# An antibody Fv against a DUF4325 domain

The target is a DUF4325 domain-containing protein from Pasteurellaceae.

Target sequence: MTILYVKDFSTTPGARYRHLGKASGEEFRDDVLVPEFEKNKNLIVNLDGVRGYGSSFLDEAFAGLVRLNKFSEDEIKTLVSNIQSTNQSWITELTGYVNDALSAEGSEGK

Starting Fv: VH: QVQLQESGAELVRPGASVKLSCKASGYDFTYDESNWVKQRPGQGLEWIGNIILETGKINYNQKFKDKATLTVDKSSNTAYIQLSSPTSEDSAVYYCTRSNVLTSYWGQGTTLTVSA VL: DIQLTQSPALMSASPGEKVTMTCSASSSVRRVYWYQQKPRSSPKPWIYLAYRLASGVPARFSGSGSGTSYSLTISSMEAEDAATYYCQQTTDKPSTFGGGTKLELK

Computed backbone of the complex, before any changes:
């Protein structure tokens, strides 16, 4: 099993988009999360070792993964279920964003 | 911490198959790729291919598909490259690496010399 | 295959000078890495994902770029920075390296 630590990307994760600054949710999603998840569908993401996550980072990184339409709902649910953190509030928050994004994709008839 | 120890220098005759090794110590599951890289004097670096350790999937640079065979022994945490029918073109330093998209570790390199 | 062209192939700089070298891709890439290599040594990871300094790399180094154009910059040359620098892309397979920039101390 492969463990990807967000702290190795940044200990101070940034805003939503690349143009807003370094270590954005968009940057993490596109340059780190997608290529590692394409490689291994049993990927474990560990959130610990950072100072905190803004809501826009978590939404773009994880719910933004749904909006890319590159992965099945089952694959994304597995990824989220494998996320590790000693801070359950981060997991609860990002899971909510992912579930909202999954519901929106279903209601659009895709 | 991950350390990669490659096998010693080799001197072989053309056509004599050779197998180079790369033993990883301190390995954990963070670095799921085993890669091999060739460096000829004056030619720079060439990626030969990789093995994804969890799945066993192998990706070759097409240039090396008929030259190189990559394997991994998970029980000994050792990666191998076997070169078939070596020619002088295969004389180079061969590096092994372990990586993910955020980090990599490199072995010290193994010099292969293919004599006439 | 994505070709990476490094410029210049050879350059020199005096201590204290700003150094900039480039890596141009034949098509758009996102995952670009830099390595420092000294004679008789393996390449050392230097910069990850365009701008992230590897552990132990001095802060005078920086990386930047996007799309087809990437650069490595040394804000103030030190003697120990003399080396060959390689860029690599891992966006497309096969992964490819640039031809290198040899940086000499003037």
């Amino acid at each position: 099993m492969t463990i990807l630590y967000v702290k190795d990307f940044s200990t101070t994760p940034g805003a939503r988009y690349r143009h807003l600054g370094k270590a954005s949710g968009e940057e993490f999603r596109d340059d780190v999360l997608v290529p590692e998840f394409e490689k291994n569908k049993n990927l474990i993401v560990n959130l610990d070792g950072v100072r905190g996550y803004g809501s826009s980072f978590l939404d773009e990184a994880f719910a933004g993964l749904v909006r890319l339409n590159k992965f099945s709902e089952d694959e994304i649910k597995t990824l989220v279920s494998n996320i590790q953190s000693t801070n359950q509030s981060w997991i609860t928050e990002l899971t909510g964003y992912v579930n909202d994004a999954l519901s929106a994709e279903g209601s659009e008839g895709k | 911490q991950v350390q990669l120890q490659e096998s010693g220098a080799e001197l072989v005759r053309p056509g004599a198959s050779v197998k180079l090794s790369c033993k990883a110590s301190g390995y954990d599951f963070t670095y799921d790729e085993s890669n091999w890289v060739k460096q000829r004097p004056g030619q720079g670096l060439e990626w030969i291919g990789n093995i994804i350790l969890e799945t066993g999937k192998i990706n070759y640079n097409q240039k090396f598909k008929d030259k190189a065979t990559l394997t991994v022994d998970k029980s000994s945490n050792t990666a191998y490259i076997q070169l078939s029918s070596p020619t002088s073109e295969d004389s180079a330093v061969y590096y092994c690496t372990r990586s993910n998209v955020l980090t990599s570790y490199w072995g010290q390199g193994t010099t292969l010399t293919v004599s006439a | 295959d994505i070709q990476l062209t490094q410029s210049p192939a050879l350059m020199s700089a005096s201590p204290g000078e700003k150094v900039t070298m480039t890596c141009s891709a034949s098509s758009s890439v996102r995952r670009v890495y830099w390595y420092q290599q000294k004679p008789r040594s393996s390449p050392k990871p230097w910069i990850y994902l365009a701008y992230r300094l590897a552990s132990g790399v001095p802060a005078r180094f920086s990386g930047s770029g996007s799309g087809t154009s990437y650069s490595l910059t040394i804000s103030s040359m030190e003697a120990e920075d003399a080396a060959t620098y390689y860029c690599q892309q891992t966006t497309d397979k096969p992964s490819t390296f640039g031809g290198g920039t040899k940086l000499e101390l003037k």

All structures and binding effects here are computed estimates that experiments would have to confirm. Numbering runs sequentially along each chain, without an antibody scheme, and binder residues are labelled heavy or light.

The starting design sits across a largely helical face. In CDR-H3, heavy V101 rests on target V32, P35 and E36, and heavy L102 on target D8, F9 and V32. Heavy F29 and D32 reach the target's N-terminus, heavy E33 pairs with target K39, and heavy E54 hydrogen-bonds to target N40. Light R30 and R52 form salt bridges with target D31 and E27 respectively, while light Y51 lies against target K22 and E27.

Each variant is compared with its parent, the best design up to that point.

## The helical face

Heavy E33H with light R31Y is predicted to bind far worse than the starting design. In the parent, heavy E33 forms a salt bridge with target K39, and light R31 packs on target P35. The variant has no reliable pose, so its contacts are unknown, but histidine cannot supply the negative charge that suits a lysine.

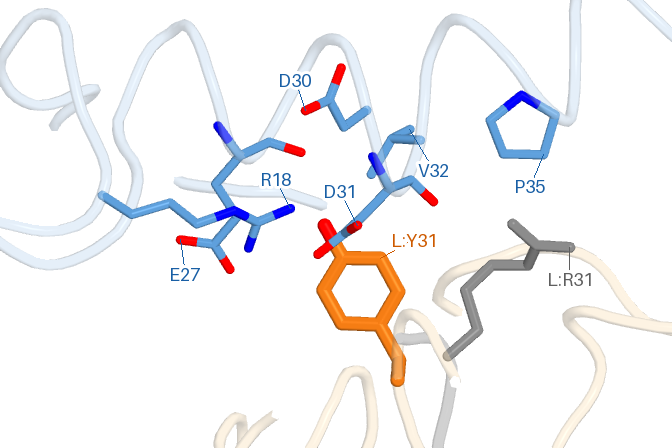
Light R31Y overlaid on the parent's pose near target D31, V32 and P35, with the old side chain gray, the new one orange and target residues blue. Dashes in these pictures mark polar contacts in a single prediction; the text follows the consensus of the predictions, so the two can differ.

Heavy T30H with light R31F also gives far worse predicted binding. The histidine packs on target Y5, which threonine only grazed. The phenylalanine lies on target D31 instead of P35, and light Y51 loses its hydrogen bond to the backbone of target A23. An aromatic ring may be a poor substitute for arginine beside this acidic surface.

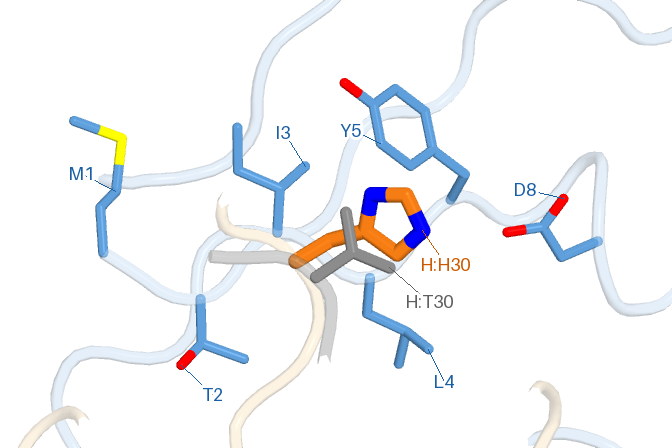
Heavy T30H beside target T2, I3 and Y5.

With heavy V101W and light R52Y, the Fv is predicted to bind far worse. No dependable pose emerges. Heavy V101 lies close enough to the helix for a backbone hydrogen bond to target E36, so tryptophan may be too large. Tyrosine also removes the charge through which light R52 pairs with target E27.

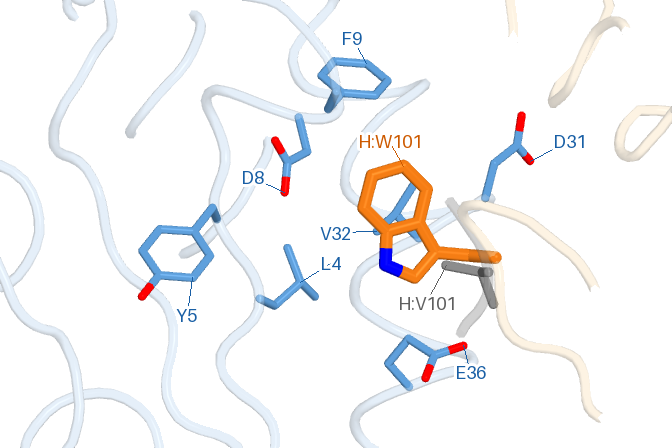
Heavy V101W among target F9, V32 and E36.

## The CDR-H1 and CDR-H2 side

The variant combining heavy Y31S and heavy E54N is predicted to bind better. Heavy position 31 has no lasting target contact as either residue. Heavy N54 keeps the hydrogen bond and packing with target N40 and adds a hydrogen bond to the backbone of target K39, plausibly because an amide can donate as well as accept. Heavy T30 also settles on target Y5, and heavy N100 on target E36. Both changes pass into the new parent.

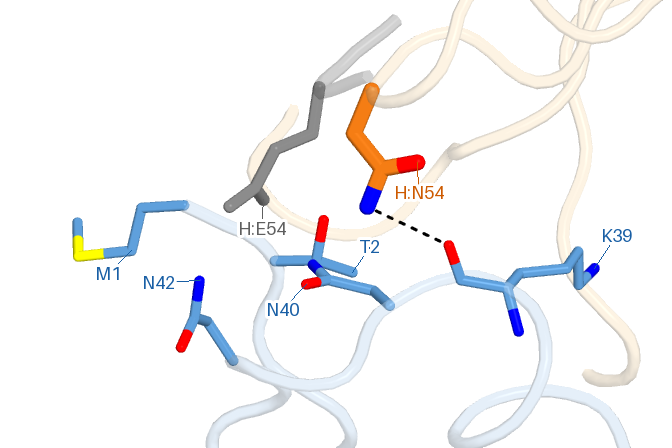
Heavy E54N next to target K39 and N40.

Predicted binding is far worse for heavy D32H with heavy L102F. Heavy D32 packs on target T2 and forms a salt bridge with target K39, whereas the histidine holds no steady contact. Phenylalanine keeps the leucine's partners and adds target L4, yet heavy F29 and T30 lose contacts with the target's N-terminal strand. Extra contact at the centre apparently does not pay for these losses.

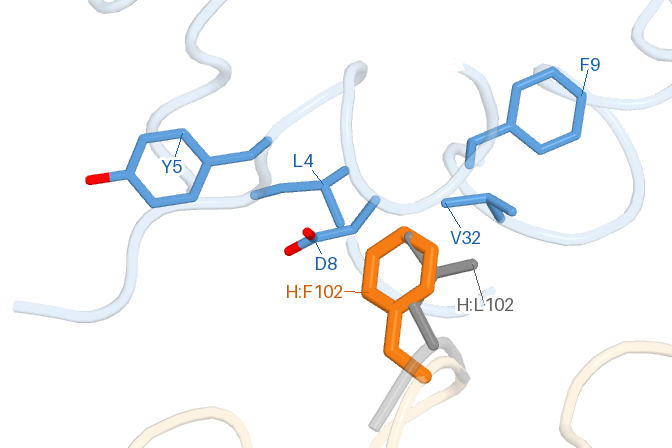
Heavy L102F against target L4, D8, F9 and V32.

Heavy T30I together with light R52H is predicted to bind worse. The histidine preserves the arginine's packing and backbone hydrogen bond with target F9, and hydrogen-bonds to target E27. The isoleucine trades packing on target Y5 for a backbone hydrogen bond to target T2, while heavy F29 loses its backbone pairing with target I3. That shift along the strand may be the cost.

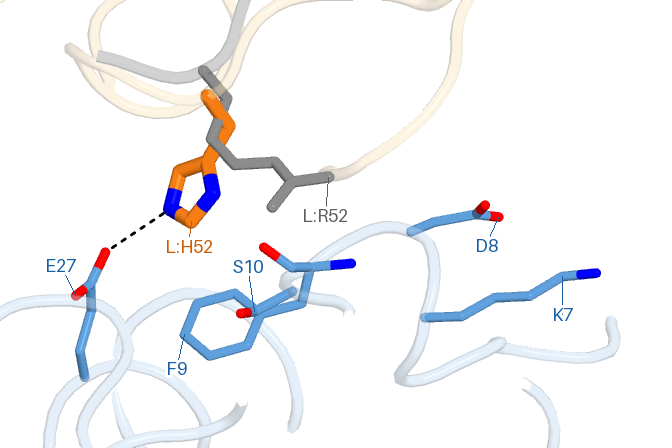
Light R52H near target F9 and E27.

Heavy N54H and heavy T55D leave predicted binding about the same, and the parent is retained. Histidine still donates to the backbone of target K39 and packs on K39 and N40, but lacks the hydrogen bond to N40. The aspartate finds no steady partner where threonine had brushed target K39. Heavy D32 loses both its salt bridge and its unfavorable proximity to target E36, effects that may cancel.

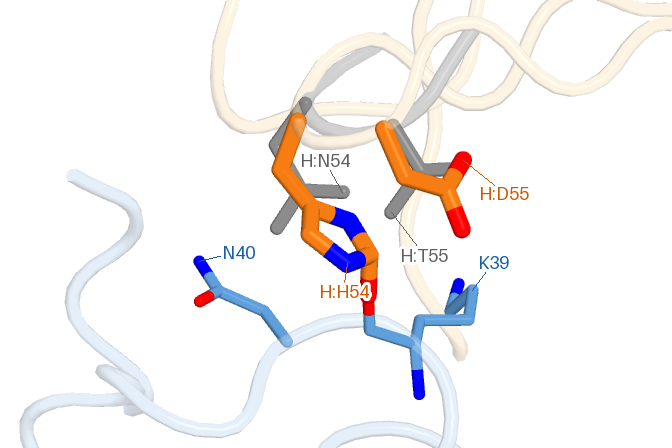
Heavy N54H and T55D beside target K39 and N40.

## The light-chain loops and their heavy-chain neighbors

A variant carrying heavy F29N and light R30D is predicted to bind far worse. Neither new residue keeps a steady contact. Heavy F29 had packed on target M1 and I3 and paired with the I3 backbone, and light R30 had formed a salt bridge with target D31. Aspartate turns that attraction into a likely repulsion, while asparagine offers little nonpolar surface to the strand.

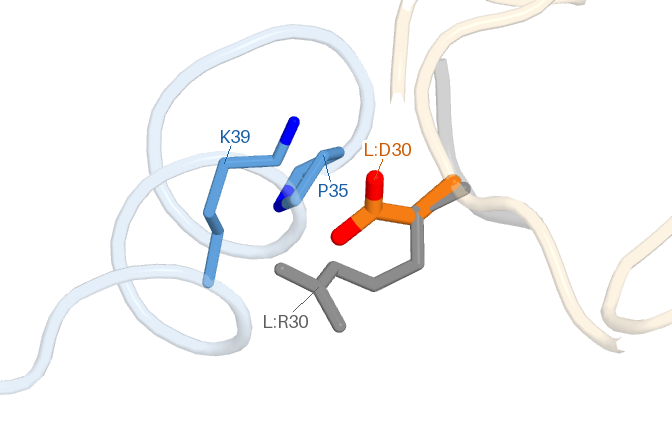
Light R30D with target P35 and K39, the parent overlaid on the variant's pose.

For heavy V101R with light Y51L, the prediction is far worse binding. The model cannot place this variant with confidence. Arginine puts a long, charged chain where valine fits against target V32 and P35. Leucine lacks the hydroxyl with which light Y51 can hydrogen-bond to target E27 and the A23 backbone. Either change could be responsible.

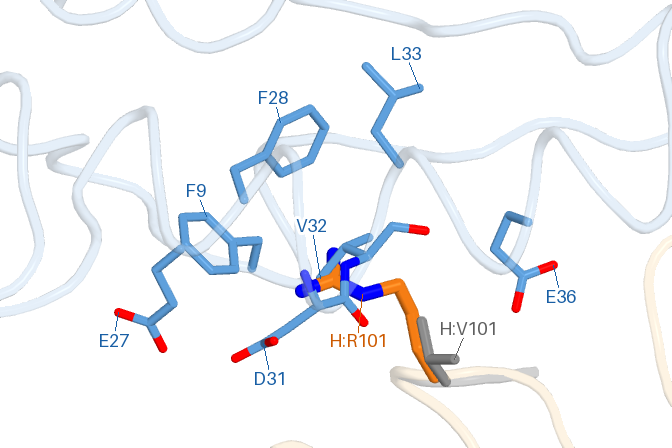
Heavy V101R overlaid on the parent's pose near target D31, V32 and E36.

Light L49F paired with light R52V is predicted to bind worse. The phenylalanine packs on target F9, E27, D31 and V32, where leucine only skimmed V32. The valine gives up the arginine's packing and backbone hydrogen bond with target F9. With contacts both gained and lost, the cause is unclear, although the ring may bury acidic groups without giving them a partner.

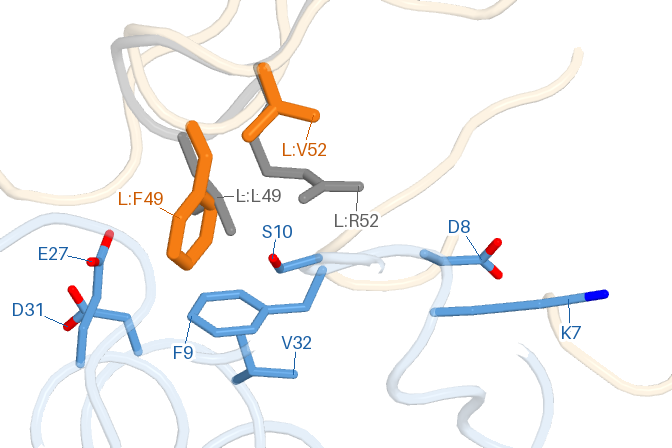
Light L49F and R52V near target F9, E27, D31 and V32.

Changing heavy E33P and light R30K together yields far worse predicted binding. No trustworthy pose results. Lysine could in principle keep the arginine's salt bridge to target D31. Proline, however, removes the charge facing target K39 and constrains the CDR-H1 backbone, making it the likelier cause, though this is not isolated.

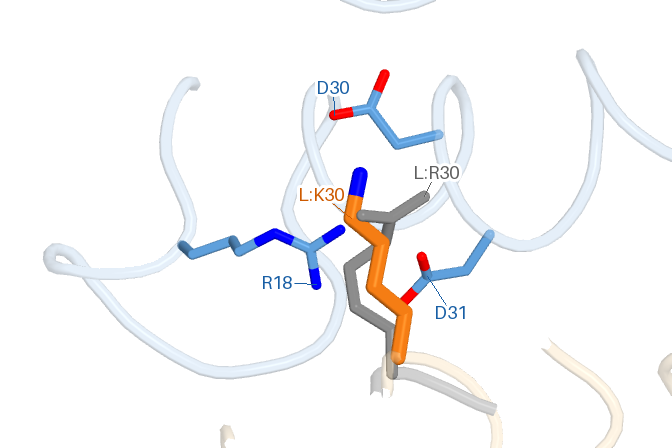
Light R30K overlaid on the parent's pose beside target R18, D30 and D31.

## Around target D8, F9 and E36

Heavy D32N with heavy T103K is predicted to bind better. Heavy D32 paired with target K39 but also sat near the like charge of target E36. Asparagine gives up the salt bridge, still packs on K39 and hydrogen-bonds to E36. Heavy K103 forms a salt bridge with target D8, where threonine had no steady contact. Both changes plausibly improve the match to an acidic surface, and both are carried forward.

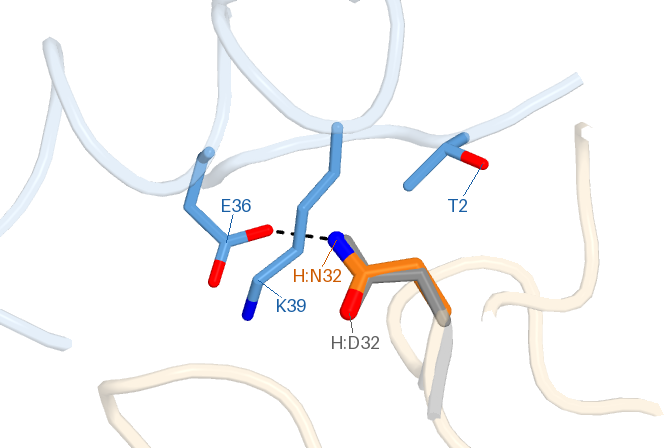
Heavy D32N between target T2, E36 and K39.

The combination of heavy T30M and heavy K103W is predicted to bind worse. Methionine packs on target Y5 as threonine does, and heavy F29 joins it there. Tryptophan makes only glancing contact with target D8, so the lost salt bridge is the simplest explanation.

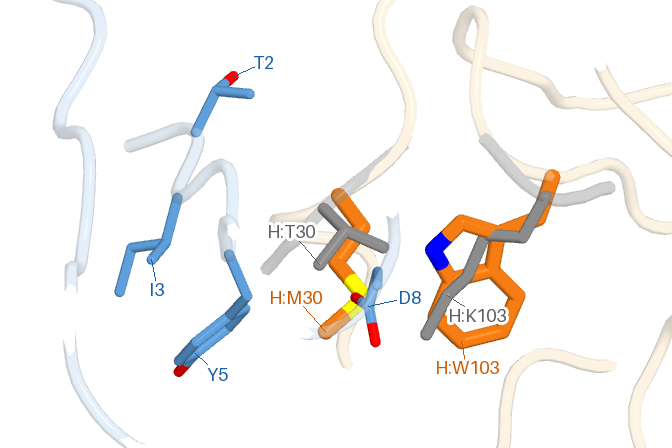
Heavy T30M and K103W with target Y5 and D8.

Predicted binding is essentially unchanged by heavy N32D with light R52N, so the parent stays. The restored aspartate loses the asparagine's contacts with target E36 and K39. Light N52 only brushes target D8 and F9, giving up the arginine's hold on F9 and E27. Heavy F29 and T30 lose strand contacts too, but new hydrogen bonds from heavy D28 to the target M1 backbone and heavy S31 to target T2 may compensate.

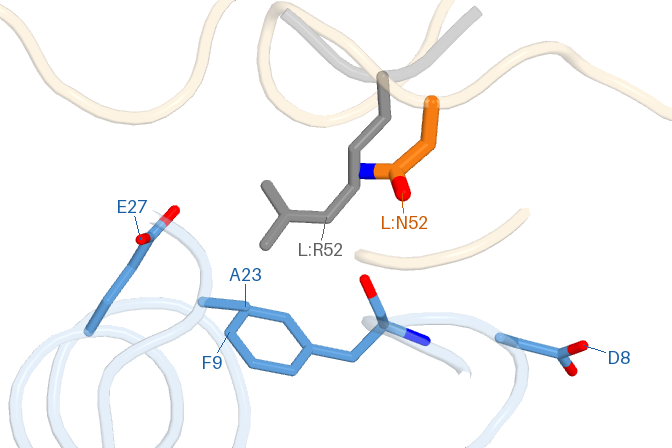
Light R52N near target D8, F9 and E27.

Heavy L102R and light L49D produce a variant predicted to bind far worse. Its pose is unresolved. Arginine replaces the leucine that covers target F9 and V32, and aspartate replaces one at the fringe of V32. Both probably bring charge into a nonpolar patch, where shedding water is costly.

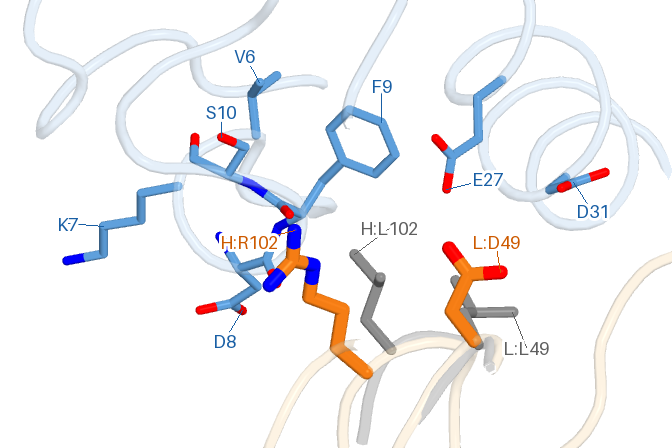
Heavy L102R and light L49D overlaid on the parent's pose near target D8, F9, E27 and D31.

## The N-terminal strand and CDR-L2

With heavy T30L and light Y51L, predicted binding is far worse. Heavy L30 fails to keep the threonine's packing on target Y5. Light L51 barely reaches target K22 and loses the tyrosine's hydrogen bonds to target A23 and E27. Both variants containing light Y51L fare badly, suggesting that the ring and hydroxyl matter.

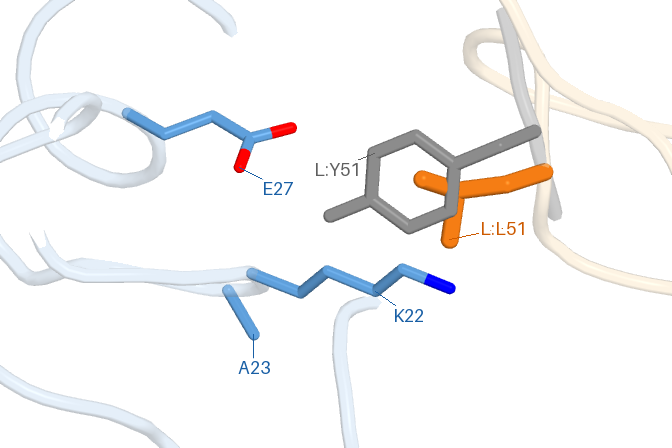
Light Y51L beside target K22, A23 and E27.

Heavy T30I combined with light R52N is predicted to bind better, and both changes are kept. Isoleucine, branched near the backbone like threonine, packs on target Y5. Light N52 again gives up the arginine's bonds to target F9 and E27. Heavy L102 gains target L4, while heavy F29 and V101 lose packing on target I3 and P35 respectively. These contacts do not readily explain the gain. Each change appeared earlier with a different partner and no benefit, so neither earns the credit alone.

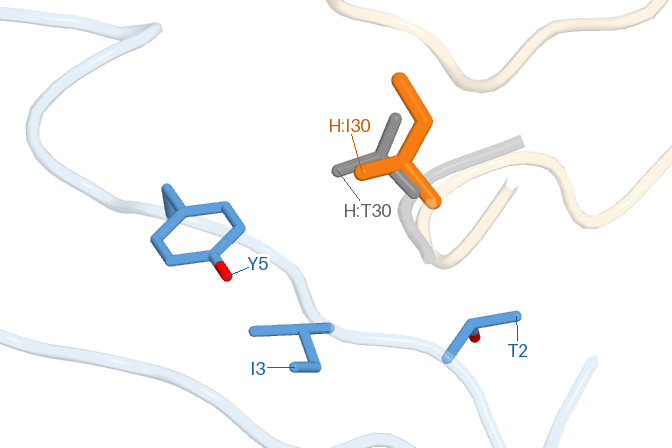
Heavy T30I beside target T2, I3 and Y5.

## The whole interface

This last variant is the best overall, with a confidently modelled interface and far better predicted binding than the start. It carries heavy T30I, Y31S, D32N, E54N and T103K, and light R52N.

Final Fv: VH: QVQLQESGAELVRPGASVKLSCKASGYDFISNESNWVKQRPGQGLEWIGNIILNTGKINYNQKFKDKATLTVDKSSNTAYIQLSSPTSEDSAVYYCTRSNVLKSYWGQGTTLTVSA VL: DIQLTQSPALMSASPGEKVTMTCSASSSVRRVYWYQQKPRSSPKPWIYLAYNLASGVPARFSGSGSGTSYSLTISSMEAEDAATYYCQQTTDKPSTFGGGTKLELK

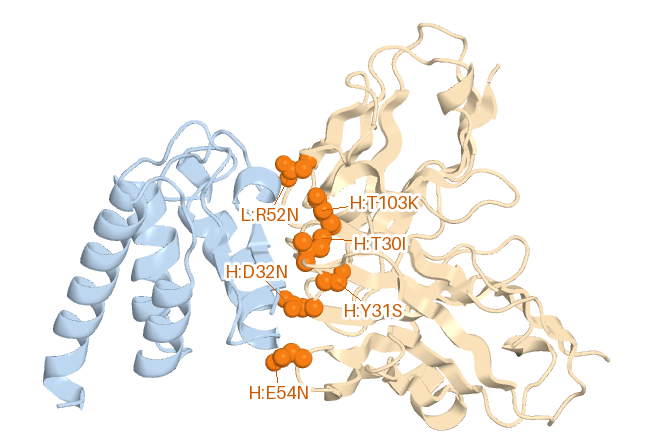
The final complex, with the target pale blue, the binder pale orange and side chains that differ from the start as orange spheres.

Because changes came in pairs, preferences at single positions are inferences. At the centre, the predictions favor modest aliphatic side chains: heavy V101 and L102 over target V32 and F9. Around them, they favor complementary charges, with heavy E33 facing target K39, heavy K103 facing target D8, and light R30 facing target D31, which light R31 also touches.

Neutral amides at heavy 32 and 54 suit the polar edge at target E36, K39 and N40. Light Y51 supplies a ring and hydroxyl for target K22, A23 and E27. Along the strand, the favored arrangement has heavy F29 pairing with the target I3 backbone and heavy I30 packing on target Y5. Light 52 can do without its salt bridge when it is asparagine.

The predictions argue against bulky or charged residues at heavy 101 and 102, aromatics at light 31, an acid at light 30, and loss of heavy E33 or light Y51.